# An antibody Fv against a halobacterial universal stress protein

The target is a universal stress protein from Halobacteria.

Target sequence: MAIVAAIDDSEGAATVLEEAQTLAADLEEELHAVHVLKRSELVDVLEKDVKGQDPIENYEAQQIGESIVSRALGESTLPDPTVSVRVGDPATEITAYAEKQDARYVVIGGRQRSPTGKALFGSVTQKVIFDSPAPIVSVGLE

Starting design: VH: QITLKESGPTLVKPTQTLTLTCTFSGFSIYDGFFSVSWIRQPPGKALEWLALIFGTDKELNNPSLKSRLTVTKDTSKNQVVLTMTNMDPVDTATYYCARRDAFLPFAYWGQGTLVTVSS VL: DIQMTQSPSSLSTSVGDRVTITCRASQGIRNSLAWYQQKPGKAPKLLIYEASILESGVASRFSGSGSGTDFTFTISSLQPEDVATYFCQQYGYFPFTFGQGTKLEIK

Folding the sequences together gives this model.
């Protein structure tokens, strides 16, 4: 089983990843960091060429994901996660990846508080919470 | 104001190892959103891509040059270094470093440095 | 490796004329094709990417078209400053490969 952390290139990514690393270490589970690229033009290229010849875009997508995760990790001494990059709708791809990996937990961010103290979730986070095949760990972001 | 500049020897003897340094400014080679490549052009001939390195340290090399090439980086100095072994007169060329943003071609080039391989 | 074959290898024409250069890839490269201009002693300058999109700051007289294996570069009205060598490059597949170039002169 695995811990699946949904990581984007936002300022909150470090907080999400830090909590996911701690959880994975405490549970002695593998950590997978998943990043979803929303580049619609890449969907056709990546899907078609998986069956034939690897386009250089596959290498670049992976390096982008690894860079996003590396920046979020900073100087962490915990084991590095497995980095997976997917292309498509973020909520759909995160949910599909978590199912494929038989995730023990899905770690996500996006919970914030309004001036009135209400918790707010972004649209991707709301959809992942609703659709997730695994228990959700929602990380508070400020 | 992204800039790149190549430096190193201009004359190398056959069998020697060439070491060229690309020094850049206006960006840091820290992430995978772009890569720095080495590209050469023999006098009067087509450009040949040699190798690249990402900020993640992933290196890709032109398979036609196999084990002759090594590309490394020093992020603290904003440098990318090409090492090319067993130089031969056919390797005489202008050597460029160039930046490629992910999914795009080479928009930023150094001025180039001519390396002559001769006895 | 994907070979990039340009035609013609050289071209001499007049200011104001339309210039057409073709580039053929030995395999399909989708639209991952760039056109560069190179003047003697200078580094290449990127003009066009994704076969048809002008790089920022490039004059509108330059254009490109094509996909797959057959690509065309056009200068709609040649200017004196356009004297250079032009070449294509595929950047869709490893390793990157370049055309041999087309030397453009004004007669």
């Amino acid at each position: 089983m695995a811990i699946v952390a949904a990581i984007d290139d936002s300022e909150g990514a470090a907080t999400v990843l830090e909590e996911a690393q701690t959880l994975a270490a405490d549970l002695e589970e593998e950590l997978h960091a998943v990043h979803v690229l929303k580049r619609s033009e890449l969907v056709d290229v990546l899907e078609k060429d998986v069956k034939g010849q690897d386009p250089i875009e596959n290498y670049e997508a992976q390096q982008i994901g690894e860079s996003i995760v590396s920046r979020a990790l900073g100087e962490s001494t915990l084991p590095d996660p497995t980095v997976s990059v997917r292309v498509g709708d973020p909520a759909t791809e995160i949910t599909a990846y978590a199912e494929k990996q038989d995730a023990r937990y899905v770690v996500i961010g996006g919970r914030q508080r309004s001036p009135t103290g209400k918790a707010l979730f972004g649209s991707v986070t709301q959809k992942v919470i609703f659709d997730s095949p695994a228990p959700i760990v929602s990380v508070g972001l400020e | 104001q992204i800039t790149l500049k190549e430096s190193g020897p201009t004359l190398v003897k056959p069998t020697q190892t060439l070491t060229l340094t690309c020094t850049f400014s206006g960006f840091s080679i820290y992430d995978g959103f772009f890569s720095v490549s080495w590209i050469r052009q023999p006098p009067g001939k087509a450009l040949e891509w040699l190798a690249l390195i990402f900020g993640t340290d992933k290196e890709l090399n032109n398979p036609s040059l196999k084990s002759r090439l090594t590309v490394t980086k020093d992020t603290s100095k904003n440098q990318v270094v090409l090492t090319m072994t067993n130089m031969d007169p056919v390797d005489t060329a202008t050597y460029y470093c160039a930046r490629r943003d992910a999914f795009l071609p080479f928009a930023y080039w150094g001025q180039g440095t001519l390396v002559t391989v001769s006895s | 490796d994907i070979q990039m074959t340009q035609s013609p290898s050289s071209l001499s024409t007049s200011v104001g004329d339309r210039v057409t250069i073709t580039c053929r890839a030995s395999q399909g490269i989708r639209n991952s094709l760039a056109w560069y201009q190179q003047k003697p002693g200078k580094a290449p300058k990127l003009l066009i990417y994704e076969a048809s999109i002008l790089e920022s700051g490039v004059a509108s007289r330059f254009s490109g078209s094509g996909s797959g294996t057959d690509f065309t570069f056009t200068i709609s009205s040649l200017q004196p400053e356009d004297v250079a060598t032009y070449f294509c490059q595929q950047y869709g597949y490893f390793p990157f490969t370049f055309g041999q170039g087309t030397k453009l002169e004004i007669k």

All structures and binding effects described here are computed, not measured.

## Heavy-chain loops along the target helix

The first mutant changes heavy-chain L to D at position 60 and R to Q at position 100, numbering each chain sequentially. By the calculations, this pair appears to compromise binding severely. In the starting design, heavy-chain L60 rests on target Y59, and heavy-chain R100 forms a salt bridge with target E60. The mutant cannot be placed reliably, perhaps because it gives up both hydrophobic packing and a charge pair. The start remains the working design.

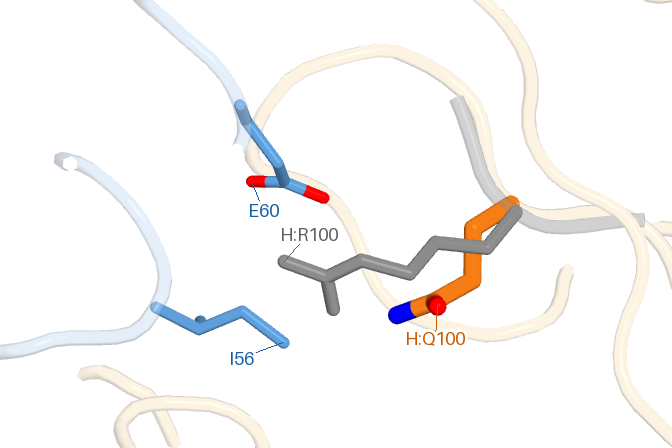
Heavy-chain R (gray) to Q (orange) at position 100, overlaid on the starting pose, with target I56 and E60 (blue). Here and below, any dashes link polar atoms that lie close in one sampled model; only those that persist from model to model count as bonds in the text.

Heavy-chain G to P at position 32, with light-chain I to T at position 53: a probable improvement in predicted binding. Heavy-chain G32 makes a backbone hydrogen bond to target S67, whereas proline lays its ring against target I64, I68 and R71. Light-chain position 53 has no persistent contact either way, so the proline is the likelier cause, though it is not tested alone. Both mutations enter the working design.

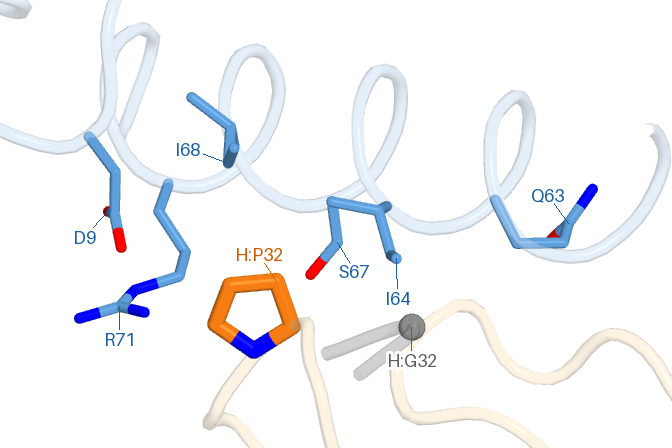
Heavy-chain G to P at position 32, with target I64, S67, I68 and R71.

With heavy-chain F to Y at position 33 and R to W at position 100 in place, the Fv is expected to bind far worse. Heavy-chain F33 sits against target L37 and I64, nonpolar neighbors that may suit a hydroxyl poorly, and tryptophan cannot replace the salt bridge to target E60. No dependable pose emerges to check either explanation.

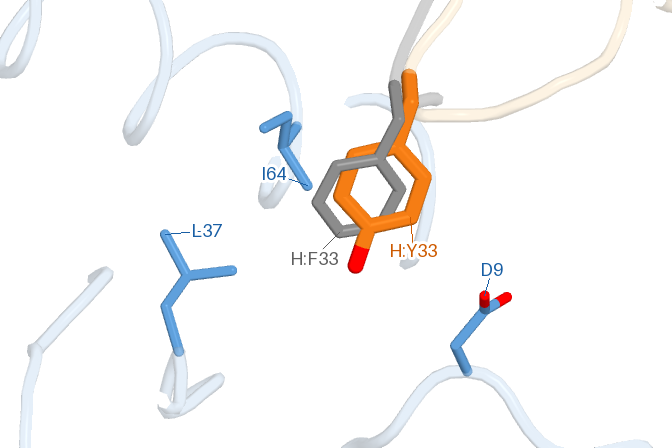
Heavy-chain F to Y at position 33, with target D9, L37 and I64.

## CDR-H1 and the light-chain loops

A mutant combining heavy-chain P to D at position 32, heavy-chain F to L at position 33 and light-chain G to D at position 92 should come out far behind the working design. Its placement is uncertain. The heavy-chain mutations bring a charge and a smaller side chain to the hydrophobic patch of target L37, I64 and I68. The light-chain aspartate might also disturb the glycine's backbone hydrogen bond with target I56.

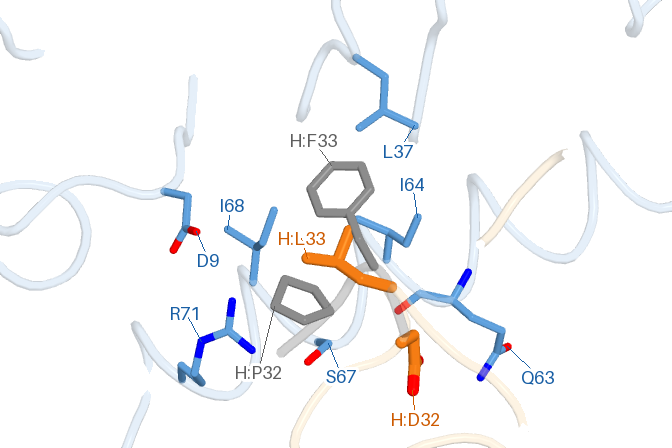
Heavy-chain P to D at position 32 and F to L at position 33, with target L37, I64, I68 and R71.

As modelled, heavy-chain Y to D at position 30 with light-chain S to Y at position 32 appears to compromise binding. Heavy-chain position 30 only grazes the target before and after. The light-chain tyrosine packs against target V45 and E57, where serine hardly reaches, but heavy-chain F54 and K58 lose their packing on target Y59. A contact gained in one place may cost others elsewhere, and neither mutation is kept.

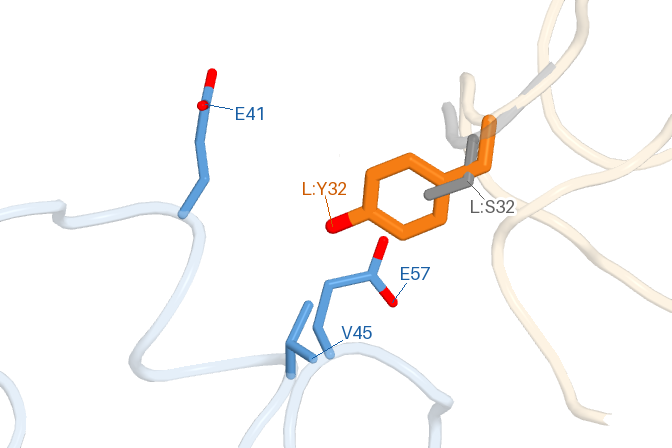
Light-chain S to Y at position 32, with target E41, V45 and E57.

Heavy-chain P to D at position 32 and F to I at position 33: a large predicted impairment. The Fv finds no convincing pose, this time with the light chain unchanged. This suggests that the patch around target I64 and I68 needs an uncharged partner, an aromatic ring, or both.

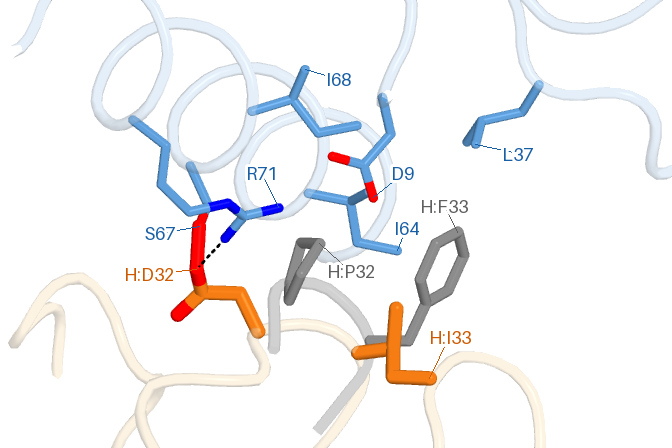
Heavy-chain P to D at position 32 and F to I at position 33, with target L37, I64, I68 and R71.

## The loops around target E60

With heavy-chain F to Y at position 54, heavy-chain G to A at position 55 and light-chain Y to E at position 93, the Fv is predicted to bind better. Heavy-chain Y54 keeps the ring's packing on target Y59, E60 and Q63 and adds a hydrogen bond to that glutamate, a plausible source of the gain. Heavy-chain A55 just brushes target S67.

Meanwhile, light-chain position 93 gives up its packing on target D49, Q53, D54 and P55, and the pose shifts. Heavy-chain L104 now meets target L46 and light-chain S32 hydrogen-bonds to target D54, while light-chain G92 loses its bond to target I56. No single mutation can take the credit, and all three join the working design.

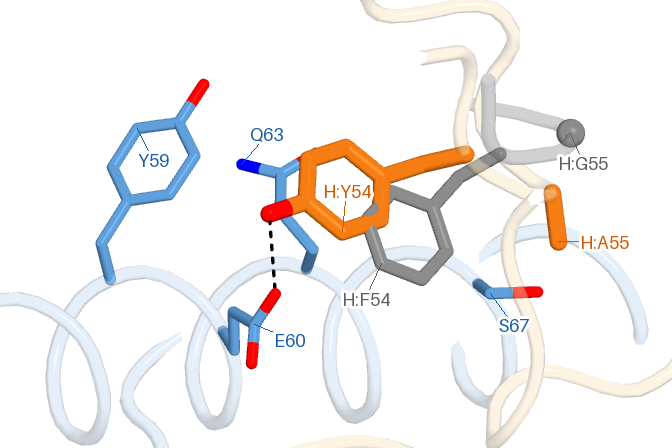
Heavy-chain F to Y at position 54 and G to A at position 55, with target Y59, E60, Q63 and S67.

If heavy-chain Y to R at position 54 and D to F at position 101 are tested together, they should fall far behind the working design. Arginine removes the ring lying against target Y59, E60 and Q63, while phenylalanine adds bulk where aspartate only skims target L46 and K48. Either could be responsible, and the new contacts cannot be modelled reliably.

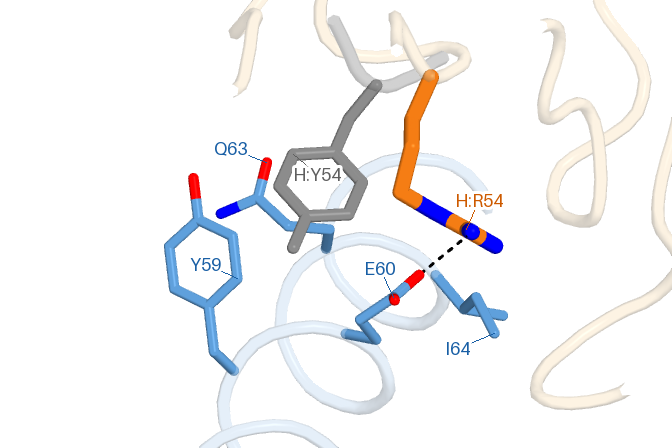
Heavy-chain Y to R at position 54, with target Y59, E60, Q63 and I64.

In the predictions, heavy-chain R to I at position 100 with F to R at position 103 appears to weaken binding greatly. The first mutation removes the salt bridge to target E60. The second puts a flexible, charged side chain in place of a ring nestled among target L42, V50, E57, E60 and A61. Together these losses may explain why no clear binding mode remains.

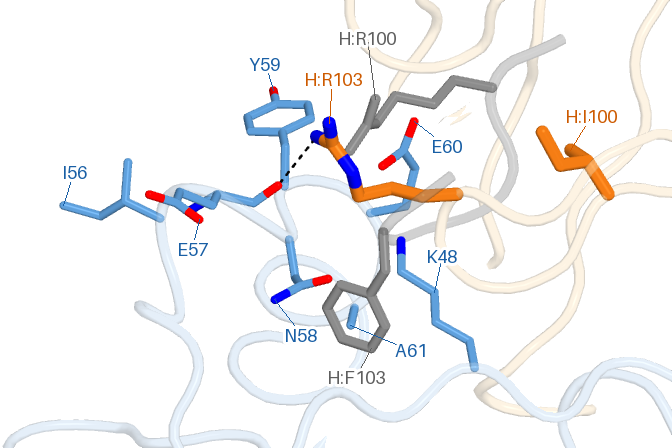
Heavy-chain R to I at position 100 and F to R at position 103, with target K48, E57, E60 and A61.

Heavy-chain Y to F at position 54 and L to E at position 104, with light-chain Y to M at position 91: a probable impairment in computed binding. Heavy-chain F54 keeps its packing but has no hydroxyl to offer target E60. Heavy-chain L104 lies against target L46, K48 and V50, whereas glutamate holds no lasting contact. Light-chain position 91 scarcely reaches target I56 either way, so the heavy-chain losses seem the likelier causes. The working design stands.

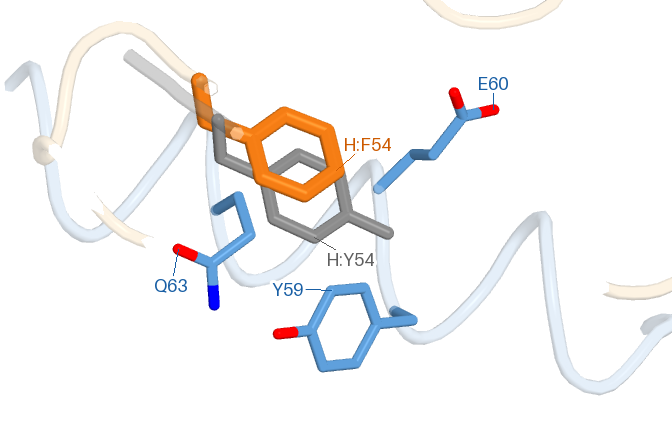
Heavy-chain Y to F at position 54, with target Y59, E60 and Q63.

## The flanks of the site

With heavy-chain L to I at position 60 and light-chain G to A at position 92, the Fv is expected to bind about the same. Isoleucine covers target Y59 as leucine does, and alanine, like glycine, only grazes target D54 and I56. These conservative mutations are not carried forward.

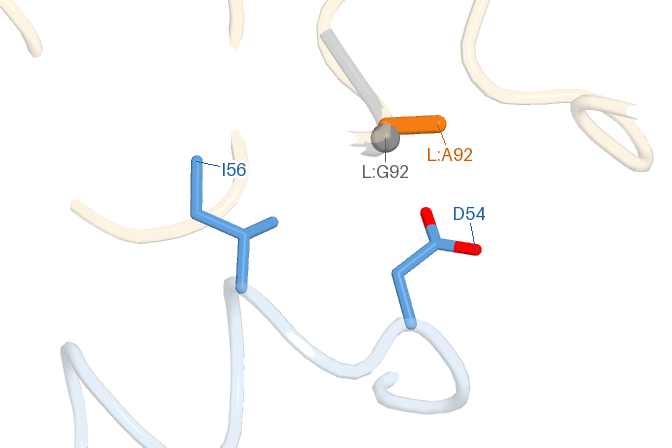
Light-chain G to A at position 92, with target D54 and I56.

A mutant with heavy-chain Y to F at position 30 and D to R at position 101 should come out far ahead of the working design. Heavy-chain F30 makes a backbone hydrogen bond to target R71, which tyrosine only brushes. Heavy-chain position 101 remains in marginal contact, but heavy-chain F103 gains a backbone hydrogen bond to target K48, and light-chain Y49 bonds to the backbone of target L46.

The new side chains' own contacts hardly explain so large a gain. The loops may settle differently, and a positive charge may suit this acidic target. Both mutations enter the working design.

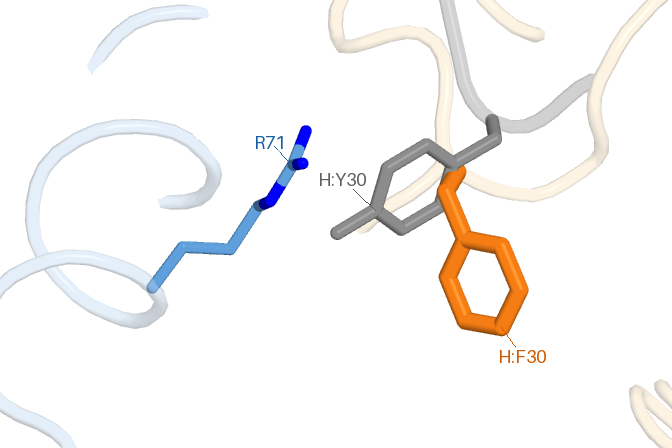
Heavy-chain Y to F at position 30, with target R71.

By computation, heavy-chain Y to H at position 54 with light-chain F to K at position 96 appears to compromise binding severely. Histidine offers target Y59, E60 and Q63 a smaller, more polar ring, and lysine brings a charge to where phenylalanine covers target I56. Lost nonpolar packing is a reasonable guess, as the mutant has no trustworthy pose.

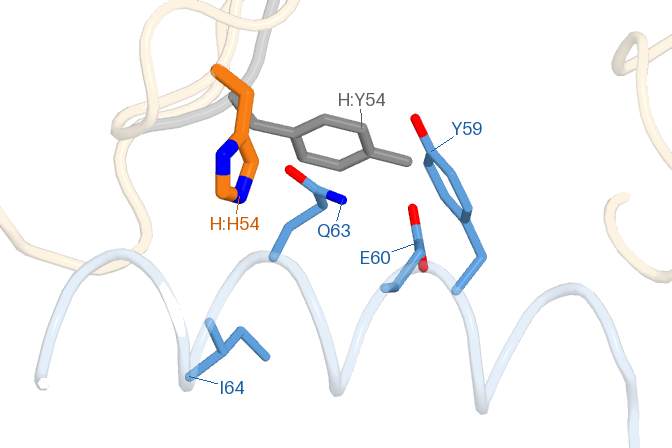
Heavy-chain Y to H at position 54, overlaid on the working design's pose, with target Y59, E60, Q63 and I64.

Heavy-chain P to A at position 32 and L to V at position 60: a probable wash in predicted binding. Alanine keeps the contact with target I68, and valine keeps the one with target Y59, which heavy-chain K58 now also reaches. Proline's ring therefore seems dispensable in this setting. The working design is unchanged.

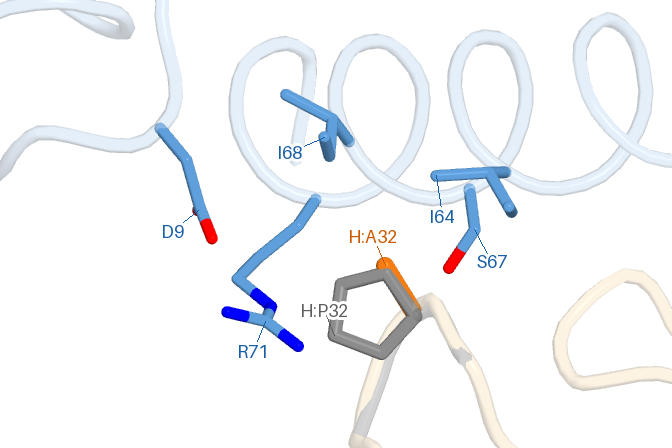
Heavy-chain P to A at position 32, with target I64, S67, I68 and R71.

## The whole interface

The best design carries heavy-chain F30, P32, Y54, A55 and R101, with light-chain T53 and E93. It is predicted to bind far better than the start, and its interface is modelled with confidence.

Final design: VH: QITLKESGPTLVKPTQTLTLTCTFSGFSIFDPFFSVSWIRQPPGKALEWLALIYATDKELNNPSLKSRLTVTKDTSKNQVVLTMTNMDPVDTATYYCARRRAFLPFAYWGQGTLVTVSS VL: DIQMTQSPSSLSTSVGDRVTITCRASQGIRNSLAWYQQKPGKAPKLLIYEASTLESGVASRFSGSGSGTDFTFTISSLQPEDVATYFCQQYGEFPFTFGQGTKLEIK

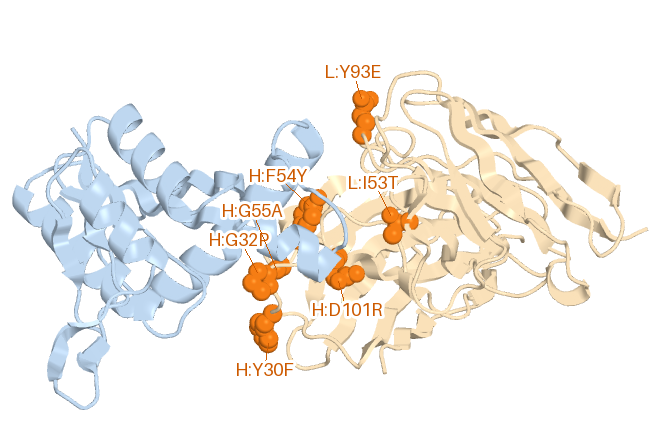
The final complex, with the target pale blue, the binder pale orange and side chains that differ from the start as orange spheres.

The predictions favor a binder that surrounds target E60 with three heavy-chain residues: arginine at position 100 for the salt bridge, tyrosine at 54 for packing and a hydrogen bond, and phenylalanine at 103 for broad packing. They also favor heavy-chain F30 and R101 as a pair.

Around this center, the preference is largely nonpolar. Heavy-chain proline or alanine at position 32 meets target I68, heavy-chain F33 meets target I64, and heavy-chain L104 meets target L46. Leucine, isoleucine or valine at heavy-chain position 60 covers target Y59, while light-chain F94 and F96 cover target I56. Light-chain R30 and E50 add salt bridges to target D54 and K48, though no mutant tests them.

The predictions disfavor charges at heavy-chain positions 32, 54, 60, 103 and 104 or light-chain position 96, and replacement of heavy-chain F33 or R100. Because every mutant combines mutations, each of these preferences is an inference from changes made together.